An arginine on one of the target's helices stood out in this site, since the starting binder met it with a salt bridge, a hydrogen bond and nonpolar side chains all at once. The target was a bacterial HEPN domain-containing protein, and the binder was a helical minibinder of 88 residues. All the structures and binding effects described here were predicted by computation, and none was measured.

Target sequence: MLAKDKDWARGYAKQALSDLDAREILVRGNAEKCHRLHFHQMAAEKMCKAYLTVANGHENVKKIHAYVARNLPIIARQFYSVKNDNNEISRWEISEIKRLSREIEILAPACDHGDLRKDNSEYPWQDGNGKIQTPCEYKFSNINDGSRAITRLIRLIREASEYYSR

Starting binder: VEELRQELDAAIARADEVIAEAAVASPGEKHRVLNLLYEAVNQLKTPLFKSANALEEAEPEDVDALEELIRRANEKIDQVIDSIDALG

Predicted complex (target, then binder):
């Protein structure tokens, strides 16, 4: 690992923490769900980028946008396995984190998710029936942002980002 | 391209060794083998990301080969993740 990779990872992690703080402000302000989810997605992506920068080198990962779905569940297992004596993640929780990581990744419109999933948090899209959907009016029922799994995922992103920010 | 193929082949060979070890791992070996599986995923990601980066600027004659390396890497990563899930 190059010395500069640690600096890049720290930068991504600090920005992820800043994005989570912005999300908290939006939650307290009762902002529309698309905005809260957008900052959740940005924080998750940057935390994953910090992880990948350490693991694979910044030059290899700087252009990568769509690896939240694969990496968050791995990071969750690794982070909680180190704390296995004190805080073990259940099989149901890891399964739900896998599902939510995929849903969070879809929120980024720059990611290619195929023709069927364009329900992103930023830009209007045309659904399978031809209707134009607009994020600020969309329910995002696939993500219950008050669930225990989401709360645990937010905590994971924060704790891992704190680790890489140092 | 040939350098990337060799790097990927080595990472795949290592991943296959760890997958086989995971299939017969005792409960006392679980933590150690999980760490080996995580390392195998990271070793596969390096040639995966290098191949994806090379594809962005690839000459037409290299596109099919690079896309195949990406496909092979993703397929093996999924197999290692399956082993992680089965063990965990």
């Amino acid at each position: 690992m190059l010395a500069k990779d640690k600096d890049w990872a720290r930068g991504y992690a600090k920005q992820a923490l800043s994005d989570l703080d912005a999300r908290e402000i939006l939650v307290r302000g009762n902002a529309e769900k698309c905005h809260r989810l957008h900052f959740h997605q940005m924080a998750a992506e940057k935390m994953c980028k910090a992880y990948l920068t350490v693991a694979n080198g910044h030059e290899n990962v700087k252009k990568i946008h769509a690896y939240v779905a694969r990496n968050l569940p791995i990071i969750a297992r690794q982070f909680y396995s180190v704390k296995n004596d004190n805080n073990e993640i259940s099989r149901w929780e890891i399964s739900e984190i896998k599902r939510l990581s995929r849903e969070i990744e879809i929120l980024a419109p720059a990611c290619d998710h195929g023709d069927l999933r364009k329900d992103n948090s930023e830009y209007p899209w045309q659904d399978g029936n031809g209707k134009i959907q607009t994020p600020c009016e969309y329910k995002f029922s696939n993500i219950n942002d008050g669930s225990r799994a989401i709360t645990r995922l937010i905590r994971l992103i924060r704790e891992a980002s704190e680790y890489y920010s140092r | 391209v040939e350098e990337l193929r060799q790097e990927l082949d080595a990472a795949i060979a290592r991943a296959d060794e760890v997958i086989a070890e995971a299939a017969v791992a005792s409960p006392g070996e679980k933590h150690r083998v999980l760490n080996l599986l995580y390392e195998a995923v990271n070793q596969l990601k390096t040639p995966l990301f290098k191949s994806a980066n090379a594809l962005e600027e690839a000459e037409p004659e290299d596109v099919d080969a690079l896309e195949e390396l990406i496909r092979r890497a993703n397929e093996k990563i999924d197999q290692v993740i399956d082993s992680i899930d089965a063990l965990g």

That arginine, target Arg70, faced Asn74, Ile77, Asp78 and Ile81 on the binder's third helix. The binder's second helix laid Tyr38 against target Ile74 and Gln78, and set Phe49 into a largely nonpolar patch around target Leu52, Val61 and Ile64. Each step mutated the working design, meaning the best binder up to that point.

The first step, A52E in the second helix, ranked better than the start. The alanine had no lasting contact with the target, whereas the longer glutamate hydrogen-bonded to target Tyr67, whose hydroxyl is a natural partner for a carboxylate. Farther away, binder Lys30 gained a salt bridge with target Glu88. Either contact may have helped, and the mutation was kept.

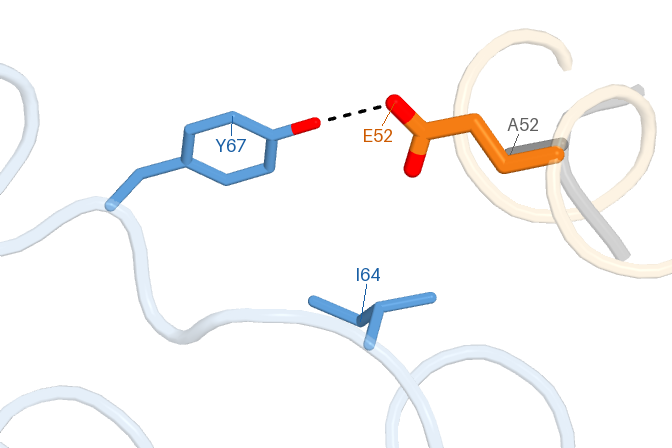
A52E beside target Ile64 and Tyr67, with the old side chain in gray, the new one in orange and target residues in blue. Throughout, dashed lines are the polar contacts of just the one model drawn; the description keeps to bonds found in a majority of the models.

E56K/E67K came out ahead in the prediction, and both mutations joined the working design. Binder Glu56 had paired with target Lys63 at the start but no longer held a steady contact, and its lysine replacement donated a hydrogen bond to the backbone of Lys63. Binder position 67, in the third helix, engaged the target in neither form. The new bond was a plausible cause, although the two mutations were never tested separately.

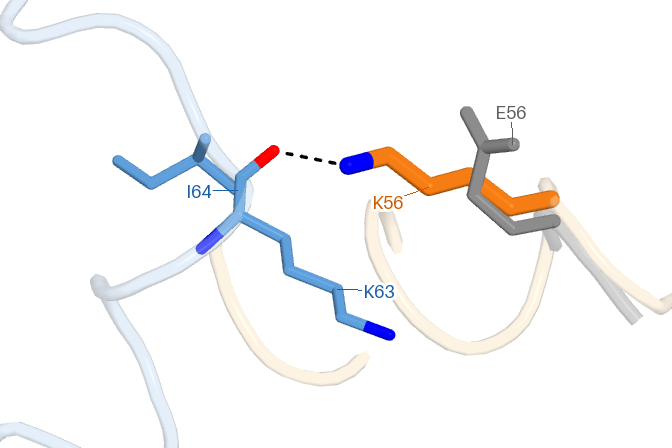
E56K near target Lys63 and Ile64.

I77R, in the third helix, ranked far worse. Like the isoleucine, the new arginine lay against target Arg70, but it brought two positive charges together. Their repulsion probably outweighed the hydrogen bonds that the backbone of binder Asp85 and Ala86 gained with target Arg91.

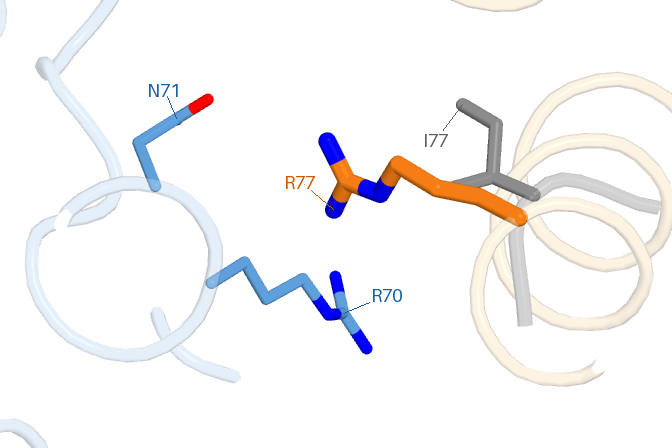
I77R with target Arg70 and Asn71.

E52L was predicted to diminish binding greatly. Binder Glu52 had both rested against target Tyr67 and hydrogen-bonded to it, and a leucine side chain cannot form such a bond. The mutant could not be placed reliably on the target, so that explanation remained a guess.

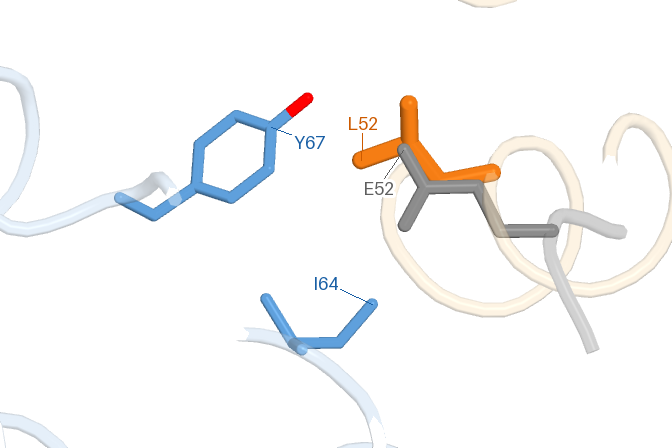
E52L with target Ile64 and Tyr67.

In the next step, Y38M underperformed in silico. The methionine still reached target Gln78 but traded the tyrosine's contact with target Ile74 for one with Arg77. Along the same helix, binder Phe49 lost its contact with target Tyr67, and binder Glu52 its hydrogen bond there. A flexible chain may have seated the helix less well than a broad aromatic ring.

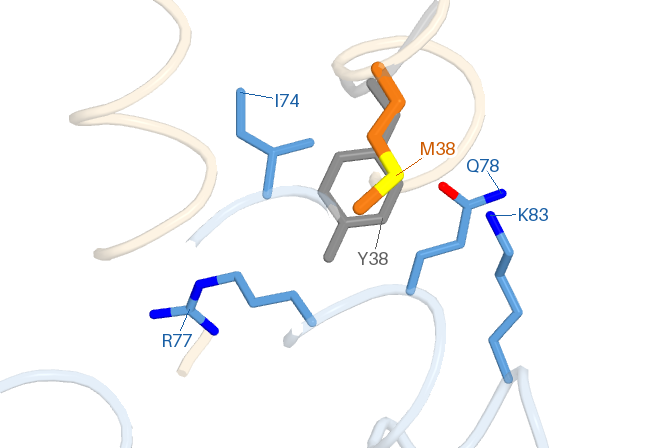
Y38M among target Ile74, Arg77, Gln78 and Lys83.

I77M came out behind the working design. Methionine leaned on target Arg70 as isoleucine had, and binder Lys45 gained a contact with target Asn56, so the contacts did not explain the decline.

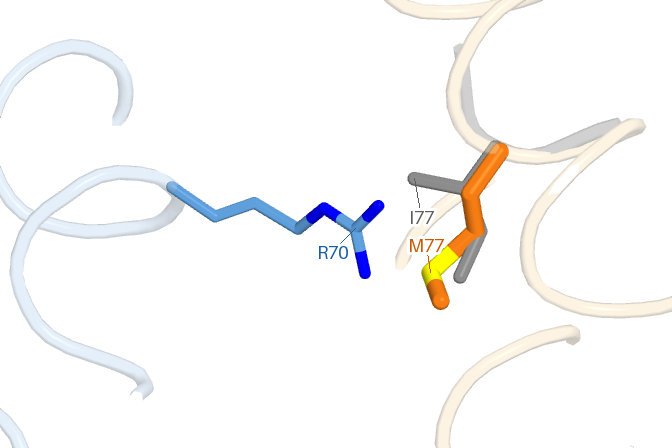
I77M next to target Arg70.

With N42H, in the second helix, the design ranked far worse. The binder backbone there kept its hydrogen bond to target Asn56, while the histidine pressed against target Ala55 and Asn56 and bonded to the backbone of Ala55. Binder Glu52 also gained contact with target Ile64. Added contacts thus did not guarantee a better design, and the ring may have been too bulky for a spot so near the target's backbone.

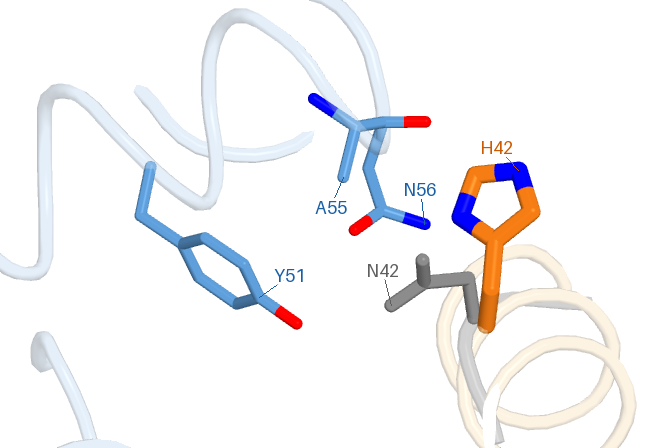
N42H facing target Tyr51, Ala55 and Asn56.

L34D/E52Q underperformed badly in silico. Binder Leu34 had only grazed target Glu88, and an aspartate there risked placing one negative charge near another. Glutamine at binder position 52 could still hydrogen-bond but lacked the charge that had faced target Tyr67. No dependable bound arrangement emerged, and neither mutation could be blamed alone.

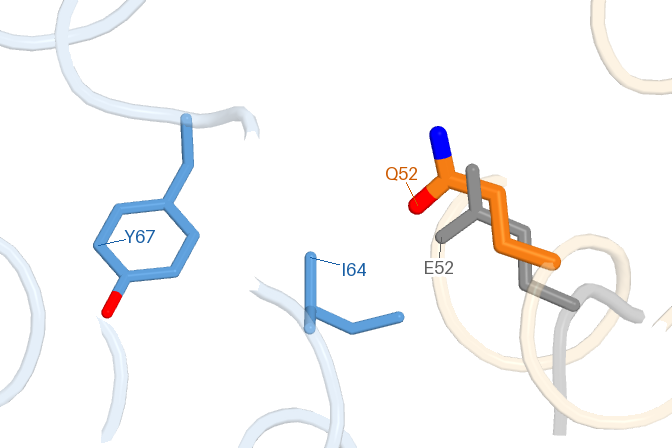
E52Q beside target Ile64 and Tyr67.

I81V was predicted to diminish binding. From the third helix, the isoleucine had spanned target Arg70 and Ile74, while valine, one carbon smaller, only brushed Ile74. The position apparently needed the extra reach to cover this nonpolar surface.

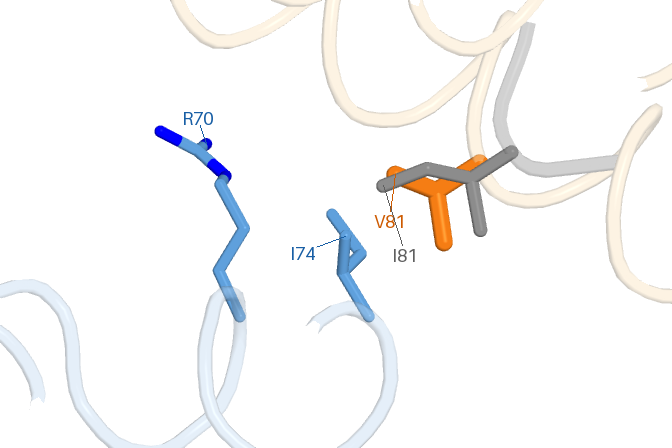
I81V with target Arg70 and Ile74.

K45M/G88Q ranked about the same as the working design and was not adopted. Binder Lys45, in the second helix, had touched target Leu52 and hydrogen-bonded to target Asn71, and methionine exchanged both for contact with target Arg70. At the binder's tail, where glycine had skimmed target Arg77 and Arg91, Gln88 bonded through its backbone to Arg91. Binder Tyr38 also reached target Arg77. Gains and losses may have cancelled, or each may have mattered little.

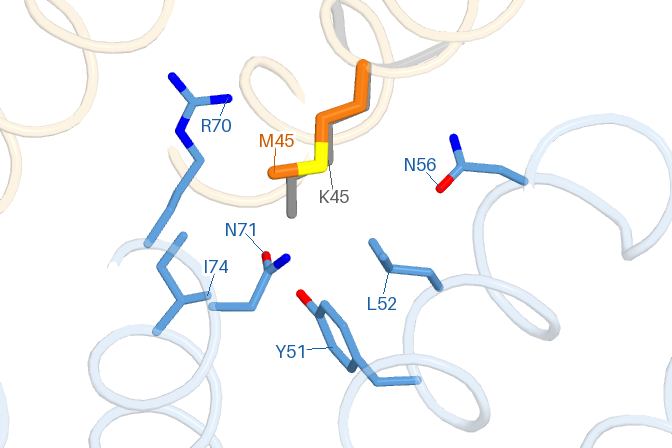
K45M amid target Tyr51, Leu52, Asn56, Arg70, Asn71 and Ile74.

Y38N came out far behind in the prediction. The short, polar asparagine found no stable partner where tyrosine had covered target Ile74 and Gln78, and binder Ile81 lost its hold on Ile74 too. Together with the milder setback from methionine, this suggested that position 38 needed a large side chain with ample nonpolar surface.

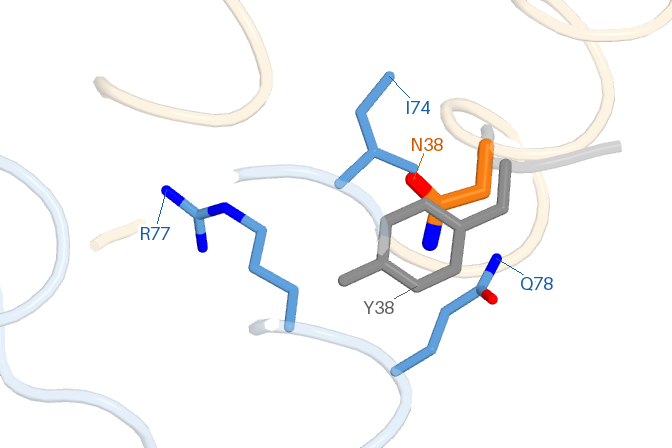
Y38N with target Ile74, Arg77 and Gln78.

The step F49Y/E52S ranked far worse. Binder Tyr49 stayed against target Leu52, Val61 and Ile64 and hydrogen-bonded to target Asn71 and the backbone of Tyr67, but it gave up the phenylalanine's contacts with target Asn56 and Asn60. Binder Ser52 retained none of the glutamate's interaction with Tyr67. The cost could have come from fitting a hydroxyl into a nonpolar patch, from shortening residue 52, or from both.

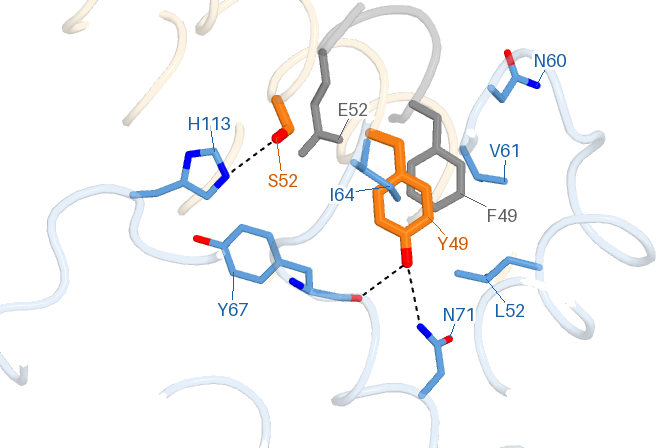
F49Y/E52S with target Leu52, Asn60, Val61, Ile64, Tyr67, Asn71 and His113.

K45Q was predicted to boost binding greatly and was carried forward. Glutamine kept the hydrogen bond to target Asn71 while giving up the lysine's contact with target Leu52. Elsewhere, binder His31 gained a hydrogen bond to target Asn86, binder Tyr38 met target Arg77, and binder Val41 met target Ile74. Target Tyr67, however, lost its contact with binder Phe49 and its hydrogen bond with binder Glu52. A neutral amide may have satisfied Asn71 without bringing positive charge near target Arg70, letting the early part of the second helix settle closer.

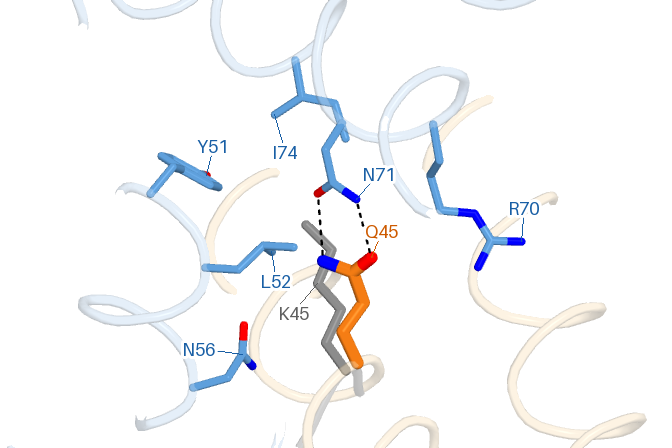
K45Q amid target Tyr51, Leu52, Asn56, Arg70, Asn71 and Ile74.

Against this new working design, Q45I/G88S ranked far worse. Isoleucine touched target Leu52 but could not hydrogen-bond to target Asn71. Binder His31 parted from target Asn86 and binder Asn42 lost its packing with target Tyr51, although binder Phe49 regained target Tyr67. Binder residue 88 hardly met the target before or after, making position 45 the likelier cause, though it was not isolated.

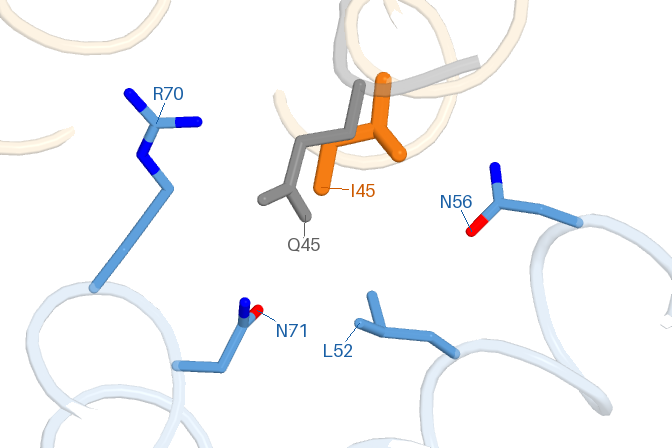
Q45I with target Leu52, Asn56, Arg70 and Asn71.

Y38E/Q45E underperformed by a wide margin in silico. Binder Glu38 hydrogen-bonded to target Gln78 but did not replace the ring's packing across target Ile74, Arg77 and Gln78. Binder Glu45 lost the bond to target Asn71 and made only glancing contacts. Binder His31 and Val41 also let go of their partners, while contacts with target Tyr67 returned. Acidic side chains might have seemed suited to a surface bearing arginines, but here charge appeared a poor substitute for fit.

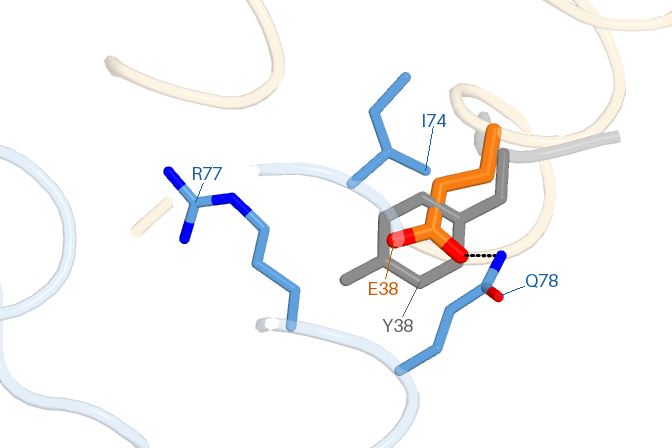
Y38E near target Ile74, Arg77 and Gln78.

F49W came out far behind in the prediction. Tryptophan occupied much the same patch as phenylalanine, against target Leu52, Asn56, Val61 and Ile64, but lost target Asn60. Binder His31 separated from target Asn86, and binder Asn42 no longer rested against target Tyr51. The larger ring may have shifted the whole helix.

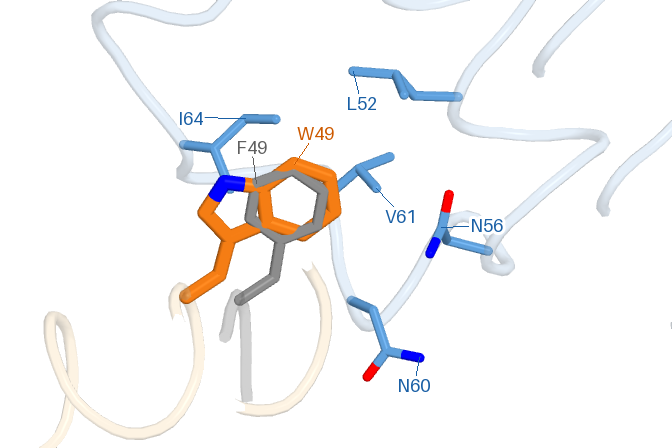
F49W among target Leu52, Asn56, Asn60, Val61 and Ile64.

N42A left predicted binding essentially unchanged and was not kept. By then binder Asn42 hydrogen-bonded to target Tyr51 and lay against Tyr51 and Ala55, and alanine preserved only the backbone bond to target Asn56. Binder Leu34 gained contact with target Glu88 as binder Tyr38 lost target Ile74. The asparagine side chain therefore seemed dispensable, consistent with histidine having been too large.

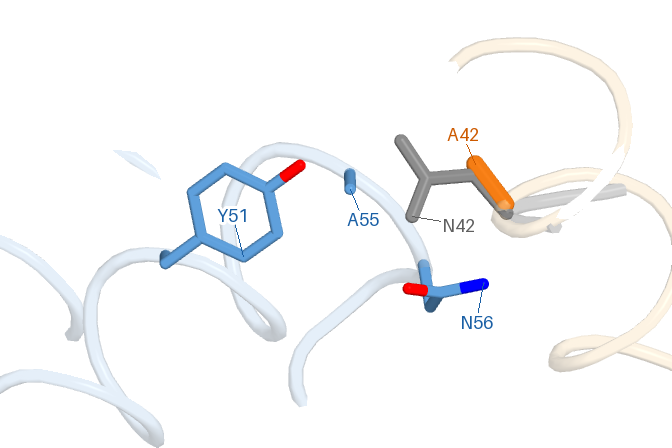
N42A facing target Tyr51, Ala55 and Asn56.

I77A ranked about level with the working design, which stayed as it was. Even alanine remained in contact with target Arg70, and binder Leu34 again picked up target Glu88. Since methionine and arginine had both fared worse than isoleucine, this position seemed to tolerate trimming better than lengthening.

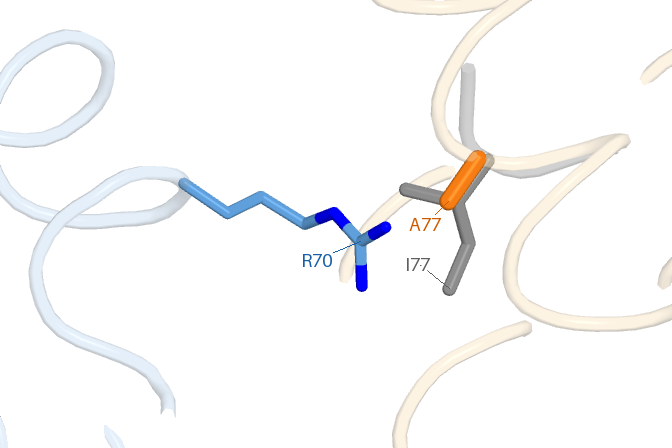
I77A next to target Arg70.

The best design overall was K45Q/A52E/E56K/E67K, which ranked far better than the start and had a confidently predicted interface.

Final binder: VEELRQELDAAIARADEVIAEAAVASPGEKHRVLNLLYEAVNQLQTPLFKSENALKEAEPEDVDALKELIRRANEKIDQVIDSIDALG

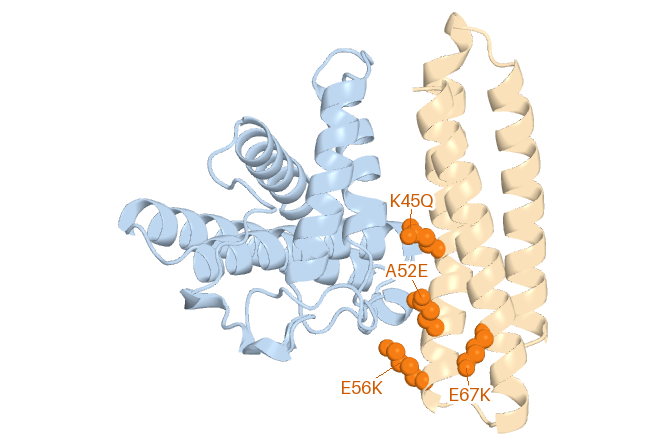
The final complex, with the target in pale blue, the binder in pale orange and the side chains changed by K45Q/A52E/E56K/E67K as orange spheres.

The predictions favored a binder whose second helix carried two aromatic anchors, Phe49 in the patch formed by target Leu52, Val61 and Ile64, and Tyr38 across target Ile74, Arg77 and Gln78. Between them they preferred a neutral hydrogen-bonding side chain, Gln45, facing target Asn71. They also favored glutamate at binder position 52, although its bond to target Tyr67 was absent from the final model, and the jointly introduced Lys56 and Lys67, of which only Lys56 reached the target. On the third helix, Ile81 supplied the nonpolar reach to target Arg70 and Ile74. Binder Asp78 paired with target Arg70, and binder Asp85 with target Arg77 and Lys98, though neither aspartate was tested by mutation.

Binder positions 42 and 77 each tolerated alanine. The changes to avoid, by these predictions, were a bulky ring at 42, a long or positive side chain at 77, a larger ring at 49, a smaller side chain at 81, leucine at 52 and loss of the aromatic ring at 38.